The target is phospholipase A2 SSD1043 from the centipede Scolopendra dehaani, and the sequence used here may represent a single domain of the protein. The binding site combines a largely hydrophobic helical surface near the N-terminus with an acidic loop and the strand that follows it.

Target sequence: SLANFFFMTLTAAKRSPQEYDGYGNYCGWGGEGTPVDSIDRCCQVHDNCYGTVNENECGHYIRNVKLIDYDWHMEGTEIVCDPKDDACGRALCKCDKDIIDCFNENDKDYNPEYNKVIG

The binder is an antibody Fv, with residues numbered sequentially along its heavy chain (HC) and light chain (LC). Binder residues carry a chain label, and unlabelled residues belong to the target.

Starting design: VH: QVQLVQSGAEVKKPGASVKVSCKASGYTSTINFINWMRQAPGQGLEWMGWIWLDSGFKTYADKFQGRVTFTLDTSISTAYMELSRLRSDDTAVYYCARMSPILDEGLPWVDIWGQGTLVTVSS VL: DVVMTQSPLSLPVTLGQPASISCRSSQSLLSSGGTDRLHWYLQKPGQSPQLLIYLGSKRYSGVPDRFSGSGSGTDFTLKISRVEAEDVGVYYCMQSRPPSFTFGQGTKLEIK

A model of the two together, with the target as the first chain:
Amino acid sequence: SLANFFFMTLTAAKRSPQEYDGYGNYCGWGGEGTPVDSIDRCCQVHDNCYGTVNENECGHYIRNVKLIDYDWHMEGTEIVCDPKDDACGRALCKCDKDIIDCFNENDKDYNPEYNKVIG
Amino acid sequence: QVQLVQSGAEVKKPGASVKVSCKASGYTSTINFINWMRQAPGQGLEWMGWIWLDSGFKTYADKFQGRVTFTLDTSISTAYMELSRLRSDDTAVYYCARMSPILDEGLPWVDIWGQGTLVTVSS
Amino acid sequence: DVVMTQSPLSLPVTLGQPASISCRSSQSLLSSGGTDRLHWYLQKPGQSPQLLIYLGSKRYSGVPDRFSGSGSGTDFTLKISRVEAEDVGVYYCMQSRPPSFTFGQGTKLEIK
């Protein structure tokens, strides 16, 4: 769920969630166009990941995938998805883990001027 | 030391709205989330939701969807809970509480509570 | 939603004697990392709740060591090794499995 993603970001990302929300063309709001940088590309991939998971692993659910819960924990600095979740939960967790890893790997490229909410 | 200080008691009629404030003081950099709970007279605690203070992202308990609104004024370190279309069974003490500032293993809980605000709904 | 069930709901205890309060959840509260999302609060008469035990068994700062939490998954216990007069009040368990949190019904501890 979005709540799982928020707590995961607070725990594991180099920046706080609000620094990513509203960033570029893809972070926070559905999006279109060319990603403005590597951080925005992380968000584009994440949006596509949710779209793919919605049609496949979570295809049985009537609910929005942003409302489906999963479990996760930290092992050192690594986010670990719970192998005991169902296929939908594991796939959503992986989408969220991957964007946070992407953010951290590309943190040098973060430009506050691309954040439409913070500015 | 962190403290949460709530607004004073209120008396309301059915159909009205109430807005309870929760002002943080002290070492406020440790406050990232405010939770809201209520407790009807002689009853147990009921969680109403939380708000993240940096962006205003929020979650409401299903029971209160459509009637409750959490807002904040970051310039004065104050969170607000507004409950609309009040009924007599909304009579309760309303509490705000800080979510733990360090999420041990990414796991949340609440540690510091406001003093409570009695809201009485009667005709 | 995760339903939390406490027993007993009323607990009369003789001063100096042990007390035990049970809390059960409708779903496992054990995180994939092996830590339980279960917390214990005491609400003394006329006061706000105060945290006693977090994450199943960790004592909050300033809480006397006569309070201990145990159990895992769906079954949890709060124990007071020797009840004192200041321990009177209502005890609540709370689960914090996001996105929603829920409390047990409460256990009223009284000196008999």

All structures and effects on binding are computed rather than measured, with each outcome reflecting how a structure prediction model rates the interface.

In the starting design, HC Phe33, HC Trp50, HC Met99, HC Pro108 and LC Pro98 surround target Phe7, while HC Trp52 and HC Phe57 cover Phe6. The light chain also meets the polar side of the site at Asp69, Asp71 and His73.

## Design 1: HC D54K/LC R37I

The HC D54K/LC R37I pair is expected to reduce affinity relative to the starting design. Originally, HC Asp54 in CDR-H2 rests against Gln18, and LC Arg37 in CDR-L1 forms a salt bridge with Asp71. The variant cannot be placed reliably on the target. Isoleucine cannot keep the salt bridge, but the HC charge reversal may also contribute.

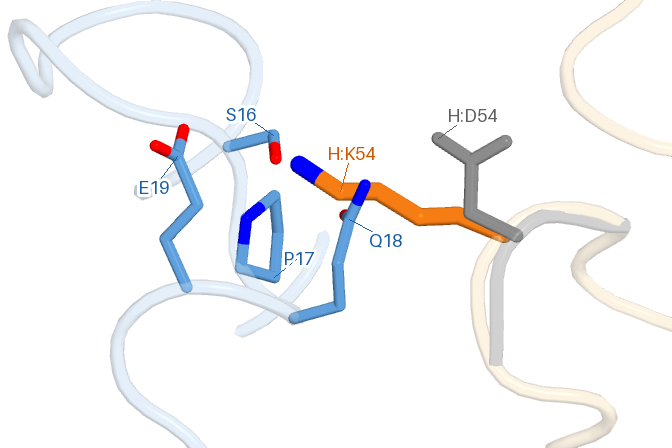
HC D54K overlaid on the earlier pose near target Pro17 and Gln18, with the old side chain gray, the new one orange and target residues blue. The close-ups each come from a single predicted structure, whose polar contacts are dashed; the description keeps to bonds found in a majority of the models.

## Design 2: LC G33W

With LC G33W alone, predicted binding is weaker. The backbone of LC Gly33 in CDR-L1 hydrogen-bonds to His73, whereas the tryptophan variant has no dependable modelled position. A bulky ring may crowd the target strand or distort the binder loop.

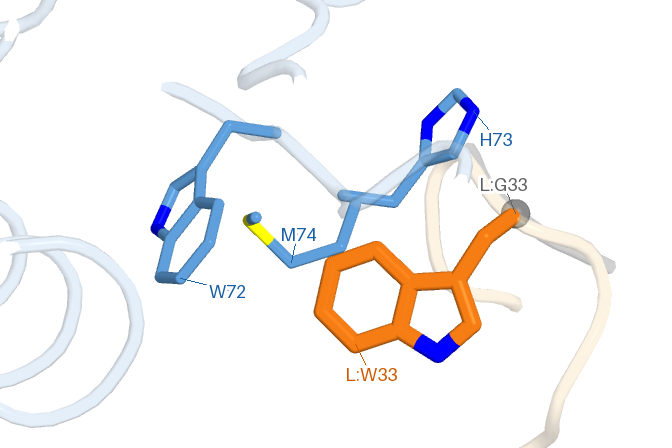
LC G33W overlaid on the earlier pose beside target Trp72, His73 and Met74.

## Design 3: LC S32A/G33Y

Combining LC S32A/G33Y is predicted to be deleterious. LC Ser32 makes a backbone hydrogen bond to Asp71, hydrogen-bonds to His73 and contacts Asp82. The new contacts are uncertain, but alanine removes a hydroxyl and tyrosine again puts a ring in place of glycine, so either could disturb this part of CDR-L1.

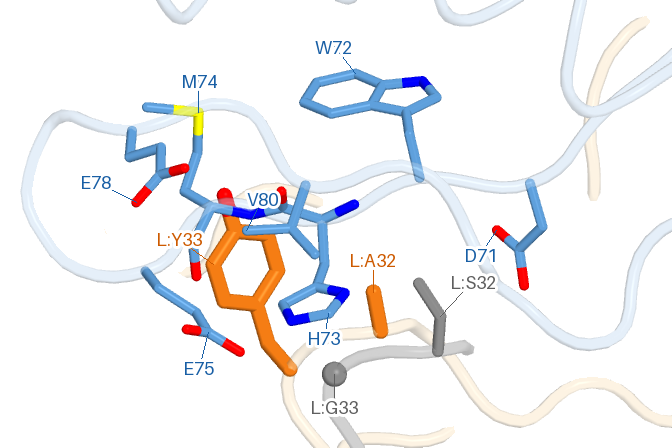
LC S32A/G33Y overlaid on the earlier pose near target Asp71, Trp72, His73 and Met74.

## Design 4: HC W50Y/G106Q

HC W50Y/G106Q gives a predicted loss. HC Trp50 in CDR-H2 lies against Phe7, while HC Gly106 in CDR-H3 only grazes Phe7, Thr11 and Trp72. There may be too little room for glutamine, although no reliable complex emerges and the two effects cannot be separated.

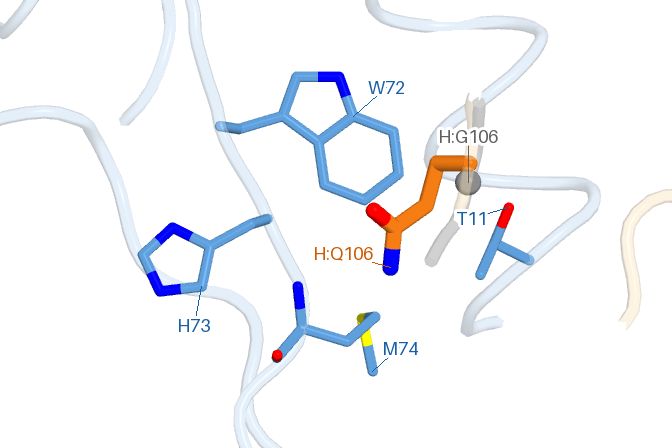
HC G106Q with target Thr11, Trp72, His73 and Met74.

## Design 5: HC F57Y/LC S32R

The HC F57Y/LC S32R design is predicted to bind more weakly. HC Phe57 in CDR-H2 normally contacts the nonpolar Leu2 and Phe6, where an added hydroxyl could be poorly accommodated. Arginine is also much longer than the serine it replaces beside Asp71 and His73. Both explanations are tentative because the variant's placement is unresolved.

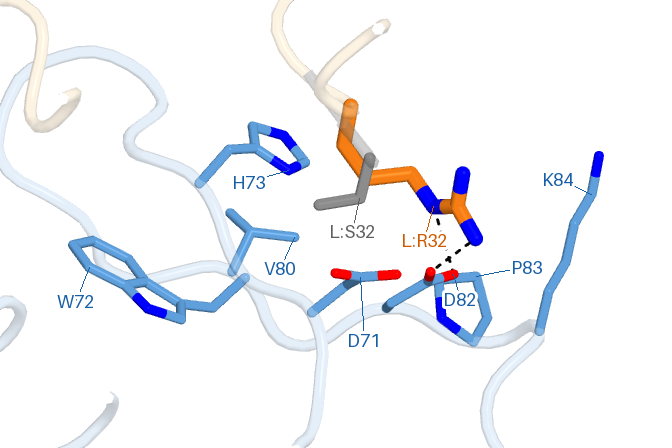
LC S32R with target Asp71, His73 and Asp82.

## Design 6: HC W50M/LC P99Y

Together, HC W50M/LC P99Y are predicted to be roughly neutral and are not carried forward. HC Met50 keeps the Phe7 contact, suggesting that a flexible hydrophobic side chain can stand in for the ring. In CDR-L3, LC Tyr99 meets Ala3 where proline met Asp69, and neighbouring LC Pro98 loses contact with Phe7. These shifts may offset one another.

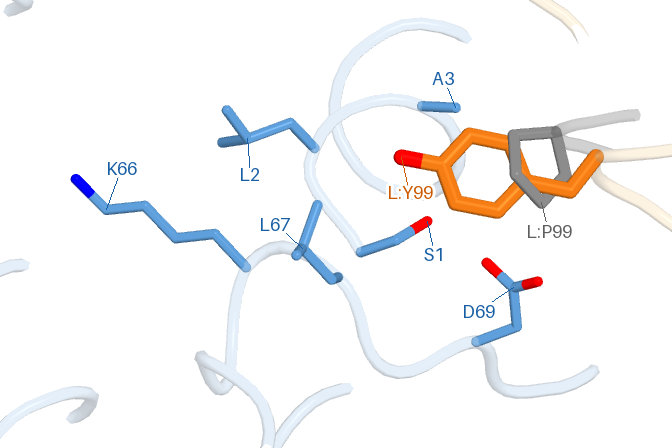
LC P99Y with target Ala3 and Asp69.

## Design 7: LC G33S

LC G33S is expected to reduce affinity, so the starting design remains the best design so far. The modelled complex is too uncertain to show whether the backbone hydrogen bond to His73 survives. Since both serine and tryptophan are unfavorable on their own, the loop may need glycine's backbone freedom or its lack of a side chain.

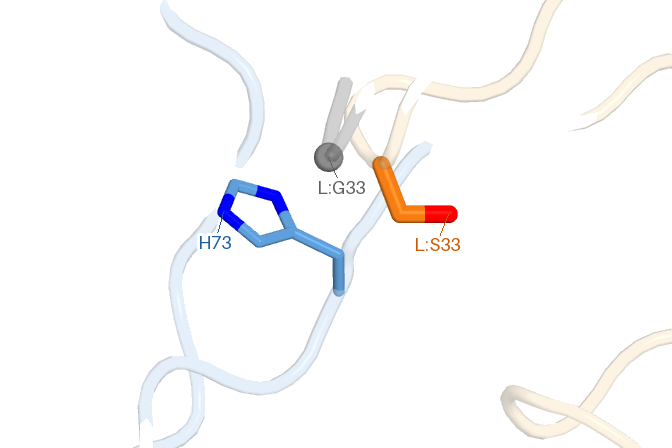
LC G33S beside target His73.

## Design 8: HC W52Y/E105Q

HC W52Y/E105Q is expected to enhance affinity, and this becomes the best design so far. In CDR-H2, HC Tyr52 keeps tryptophan's contact with Phe6 and exchanges Pro17 and Gln18 for Leu10. In CDR-H3, HC Glu105 has no consistent partner, whereas HC Gln105 hydrogen-bonds to the Met74 backbone. The smaller ring may fit the helix better, and the amide can donate a hydrogen bond where a carboxylate cannot. Either substitution, or both, could account for the gain.

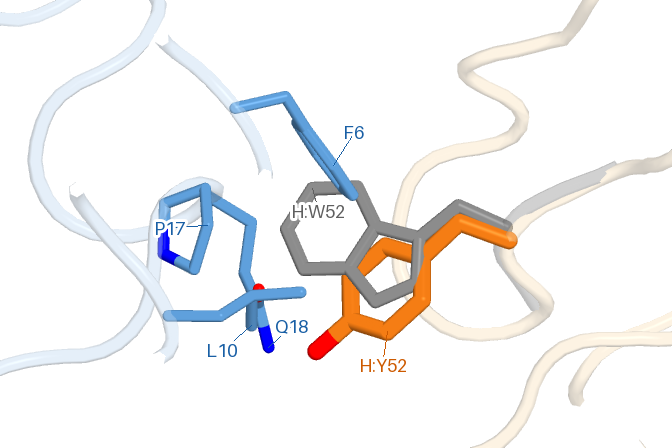
HC W52Y with target Phe6, Leu10, Pro17 and Gln18.

## Design 9: HC W50Y/LC S32G

Adding HC W50Y/LC S32G to design 8 makes predicted binding stronger, and both substitutions are carried forward. HC Tyr50 preserves the Phe7 contact. LC Gly32 only brushes His73, giving up serine's hydrogen bonds to Asp71, Trp72 and His73 and its contact with Asp82. Elsewhere, HC Phe57 gains contact with Ala3, and LC Pro99 with Asp69.

The Fv may settle differently enough to outweigh the lost bonds. HC W50Y also appears in the unfavorable design 4, so the accompanying changes seem to matter.

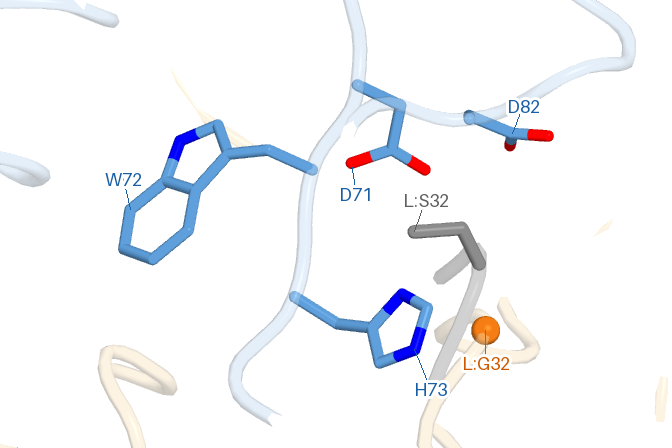
LC S32G with target Asp71, Trp72, His73 and Asp82.

## Design 10: HC Y50I/Q105A

HC Y50I/Q105A produces a large predicted loss against design 9. The replaced residues contact Phe7 and Met74, respectively, and the variant has no well-defined binding mode. Branched isoleucine may cover Phe7 less well than a ring or methionine does, while alanine lacks glutamine's reach and amide.

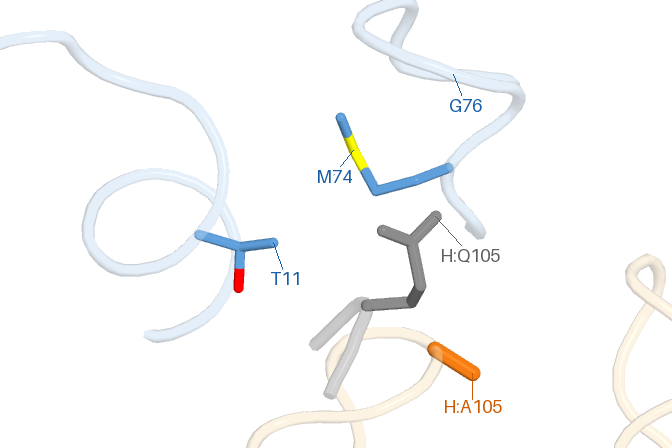
HC Q105A overlaid on the earlier pose near target Thr11, Met74 and Gly76.

## Design 11: HC Y50W/LC R37H

With HC Y50W/LC R37H, the Fv is predicted to bind much more weakly than design 9. Its contacts cannot be assigned with confidence. Histidine is shorter than arginine and mostly uncharged, so it probably forfeits the Asp71 salt bridge. Tryptophan contacts Phe7 in earlier designs, as HC Tyr50 does, but restoring it may carry its own cost.

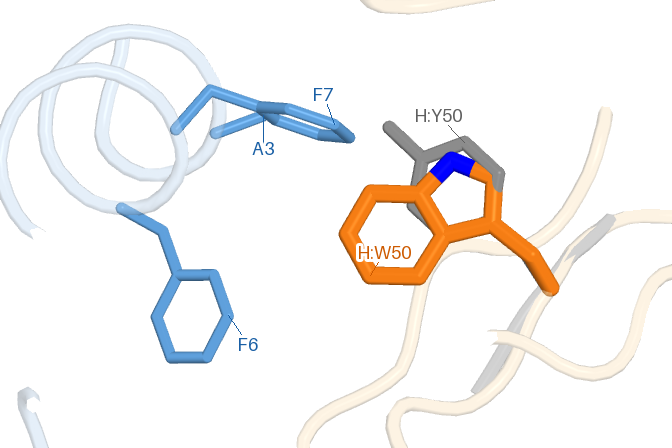
HC Y50W overlaid on the earlier pose near target Ala3, Phe6 and Phe7.

## Design 12: LC G32S/P98V

LC G32S/P98V is predicted to be strongly deleterious, leaving design 9 in place. There, LC Gly32 makes only marginal contact with His73, and LC Pro98 in CDR-L3 sits against Phe7. Valine may alter a loop shape that proline maintains, but the variant's geometry is uncertain and the restored serine could share responsibility.

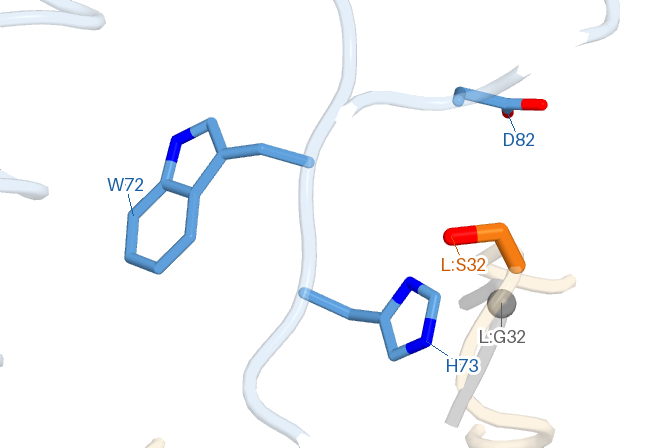
LC G32S overlaid on the earlier pose near target Trp72, His73 and Asp82.

## Design 13: LC P99V

LC P99V alone yields a predicted gain over design 9 and becomes the best design so far. Valine contacts Asp69 just as proline does, and the differences appear elsewhere. LC Arg97 gains salt bridges with Asp69 and Asp71, and HC Gln105 recovers its hydrogen bond to the Met74 backbone. Removing proline's constraint plausibly lets CDR-L3 turn the arginine toward the acidic loop. Tyrosine shows no such effect in design 6, so the replacement or its context probably matters too.

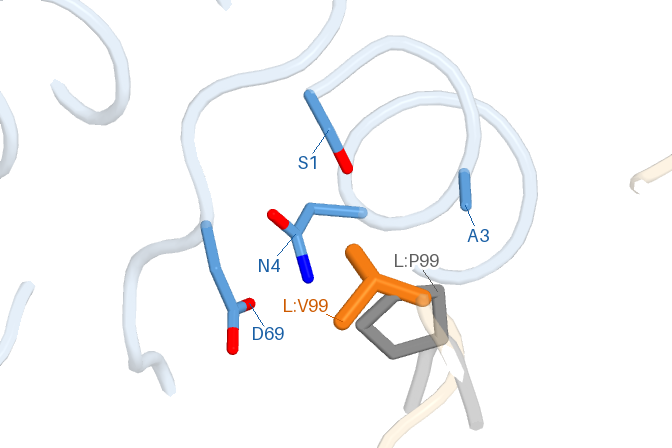
LC P99V with target Ser1, Ala3, Asn4 and Asp69.

## Design 14: LC G32S/R97G

Predicted binding is much weaker when LC G32S/R97G is introduced into design 13. Where LC Gly32 scarcely reaches His73, serine restores hydrogen bonds to Asp71 and His73 and contact with Asp82. LC Gly97, however, loses both of arginine's salt bridges and finds no stable partner. The lost charge pairing is a likely cause, though the two substitutions are not tested separately.

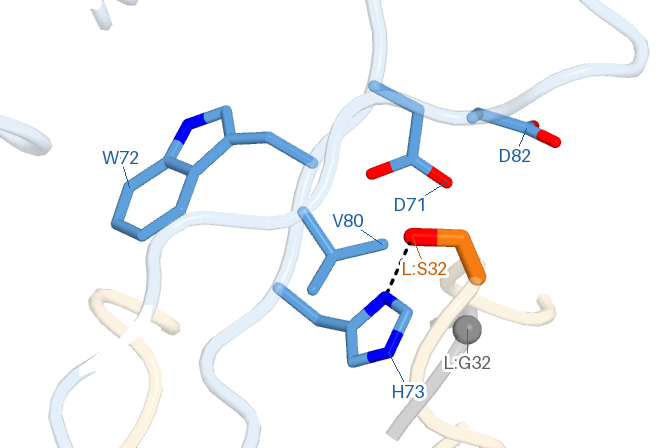
LC G32S with target Asp71, His73 and Asp82.

## Final design and target preferences

Design 13 is the best overall. It carries HC W50Y/W52Y/E105Q and LC S32G/P99V, has a confidently modelled interface, and is predicted to bind far more tightly than the starting design.

Final sequence: VH: QVQLVQSGAEVKKPGASVKVSCKASGYTSTINFINWMRQAPGQGLEWMGYIYLDSGFKTYADKFQGRVTFTLDTSISTAYMELSRLRSDDTAVYYCARMSPILDQGLPWVDIWGQGTLVTVSS VL: DVVMTQSPLSLPVTLGQPASISCRSSQSLLSGGGTDRLHWYLQKPGQSPQLLIYLGSKRYSGVPDRFSGSGSGTDFTLKISRVEAEDVGVYYCMQSRPVSFTFGQGTKLEIK

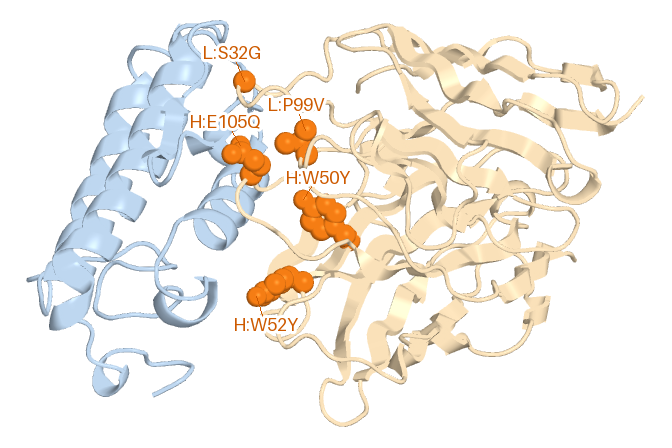
The final complex, with the target pale blue, the binder pale orange and side chains that differ from the start as orange spheres.

On the helical surface, the predictions favor an aromatic and hydrophobic cover for Phe6, Phe7 and Leu10. HC Phe33, HC Tyr50, HC Tyr52 and HC Phe57 supply the rings, supported by HC Met99, HC Ile102, HC Pro108 and LC Pro98. At the acidic loop they favor positive charge, with LC Arg37 paired to Asp71, LC Arg97 paired to both Asp69 and Asp71, and LC Val99 alongside. Along the strand, they favor an amide at HC position 105 for the Met74 backbone and glycines at LC positions 32 and 33.

The clearest change to avoid is adding a side chain at LC position 33. Paired substitutions also argue, less directly, against removing either arginine, replacing LC Pro98 or shortening HC Gln105. Extra hydrogen bonds from LC Ser32 are not predicted to make up for lost salt bridges to the acidic loop.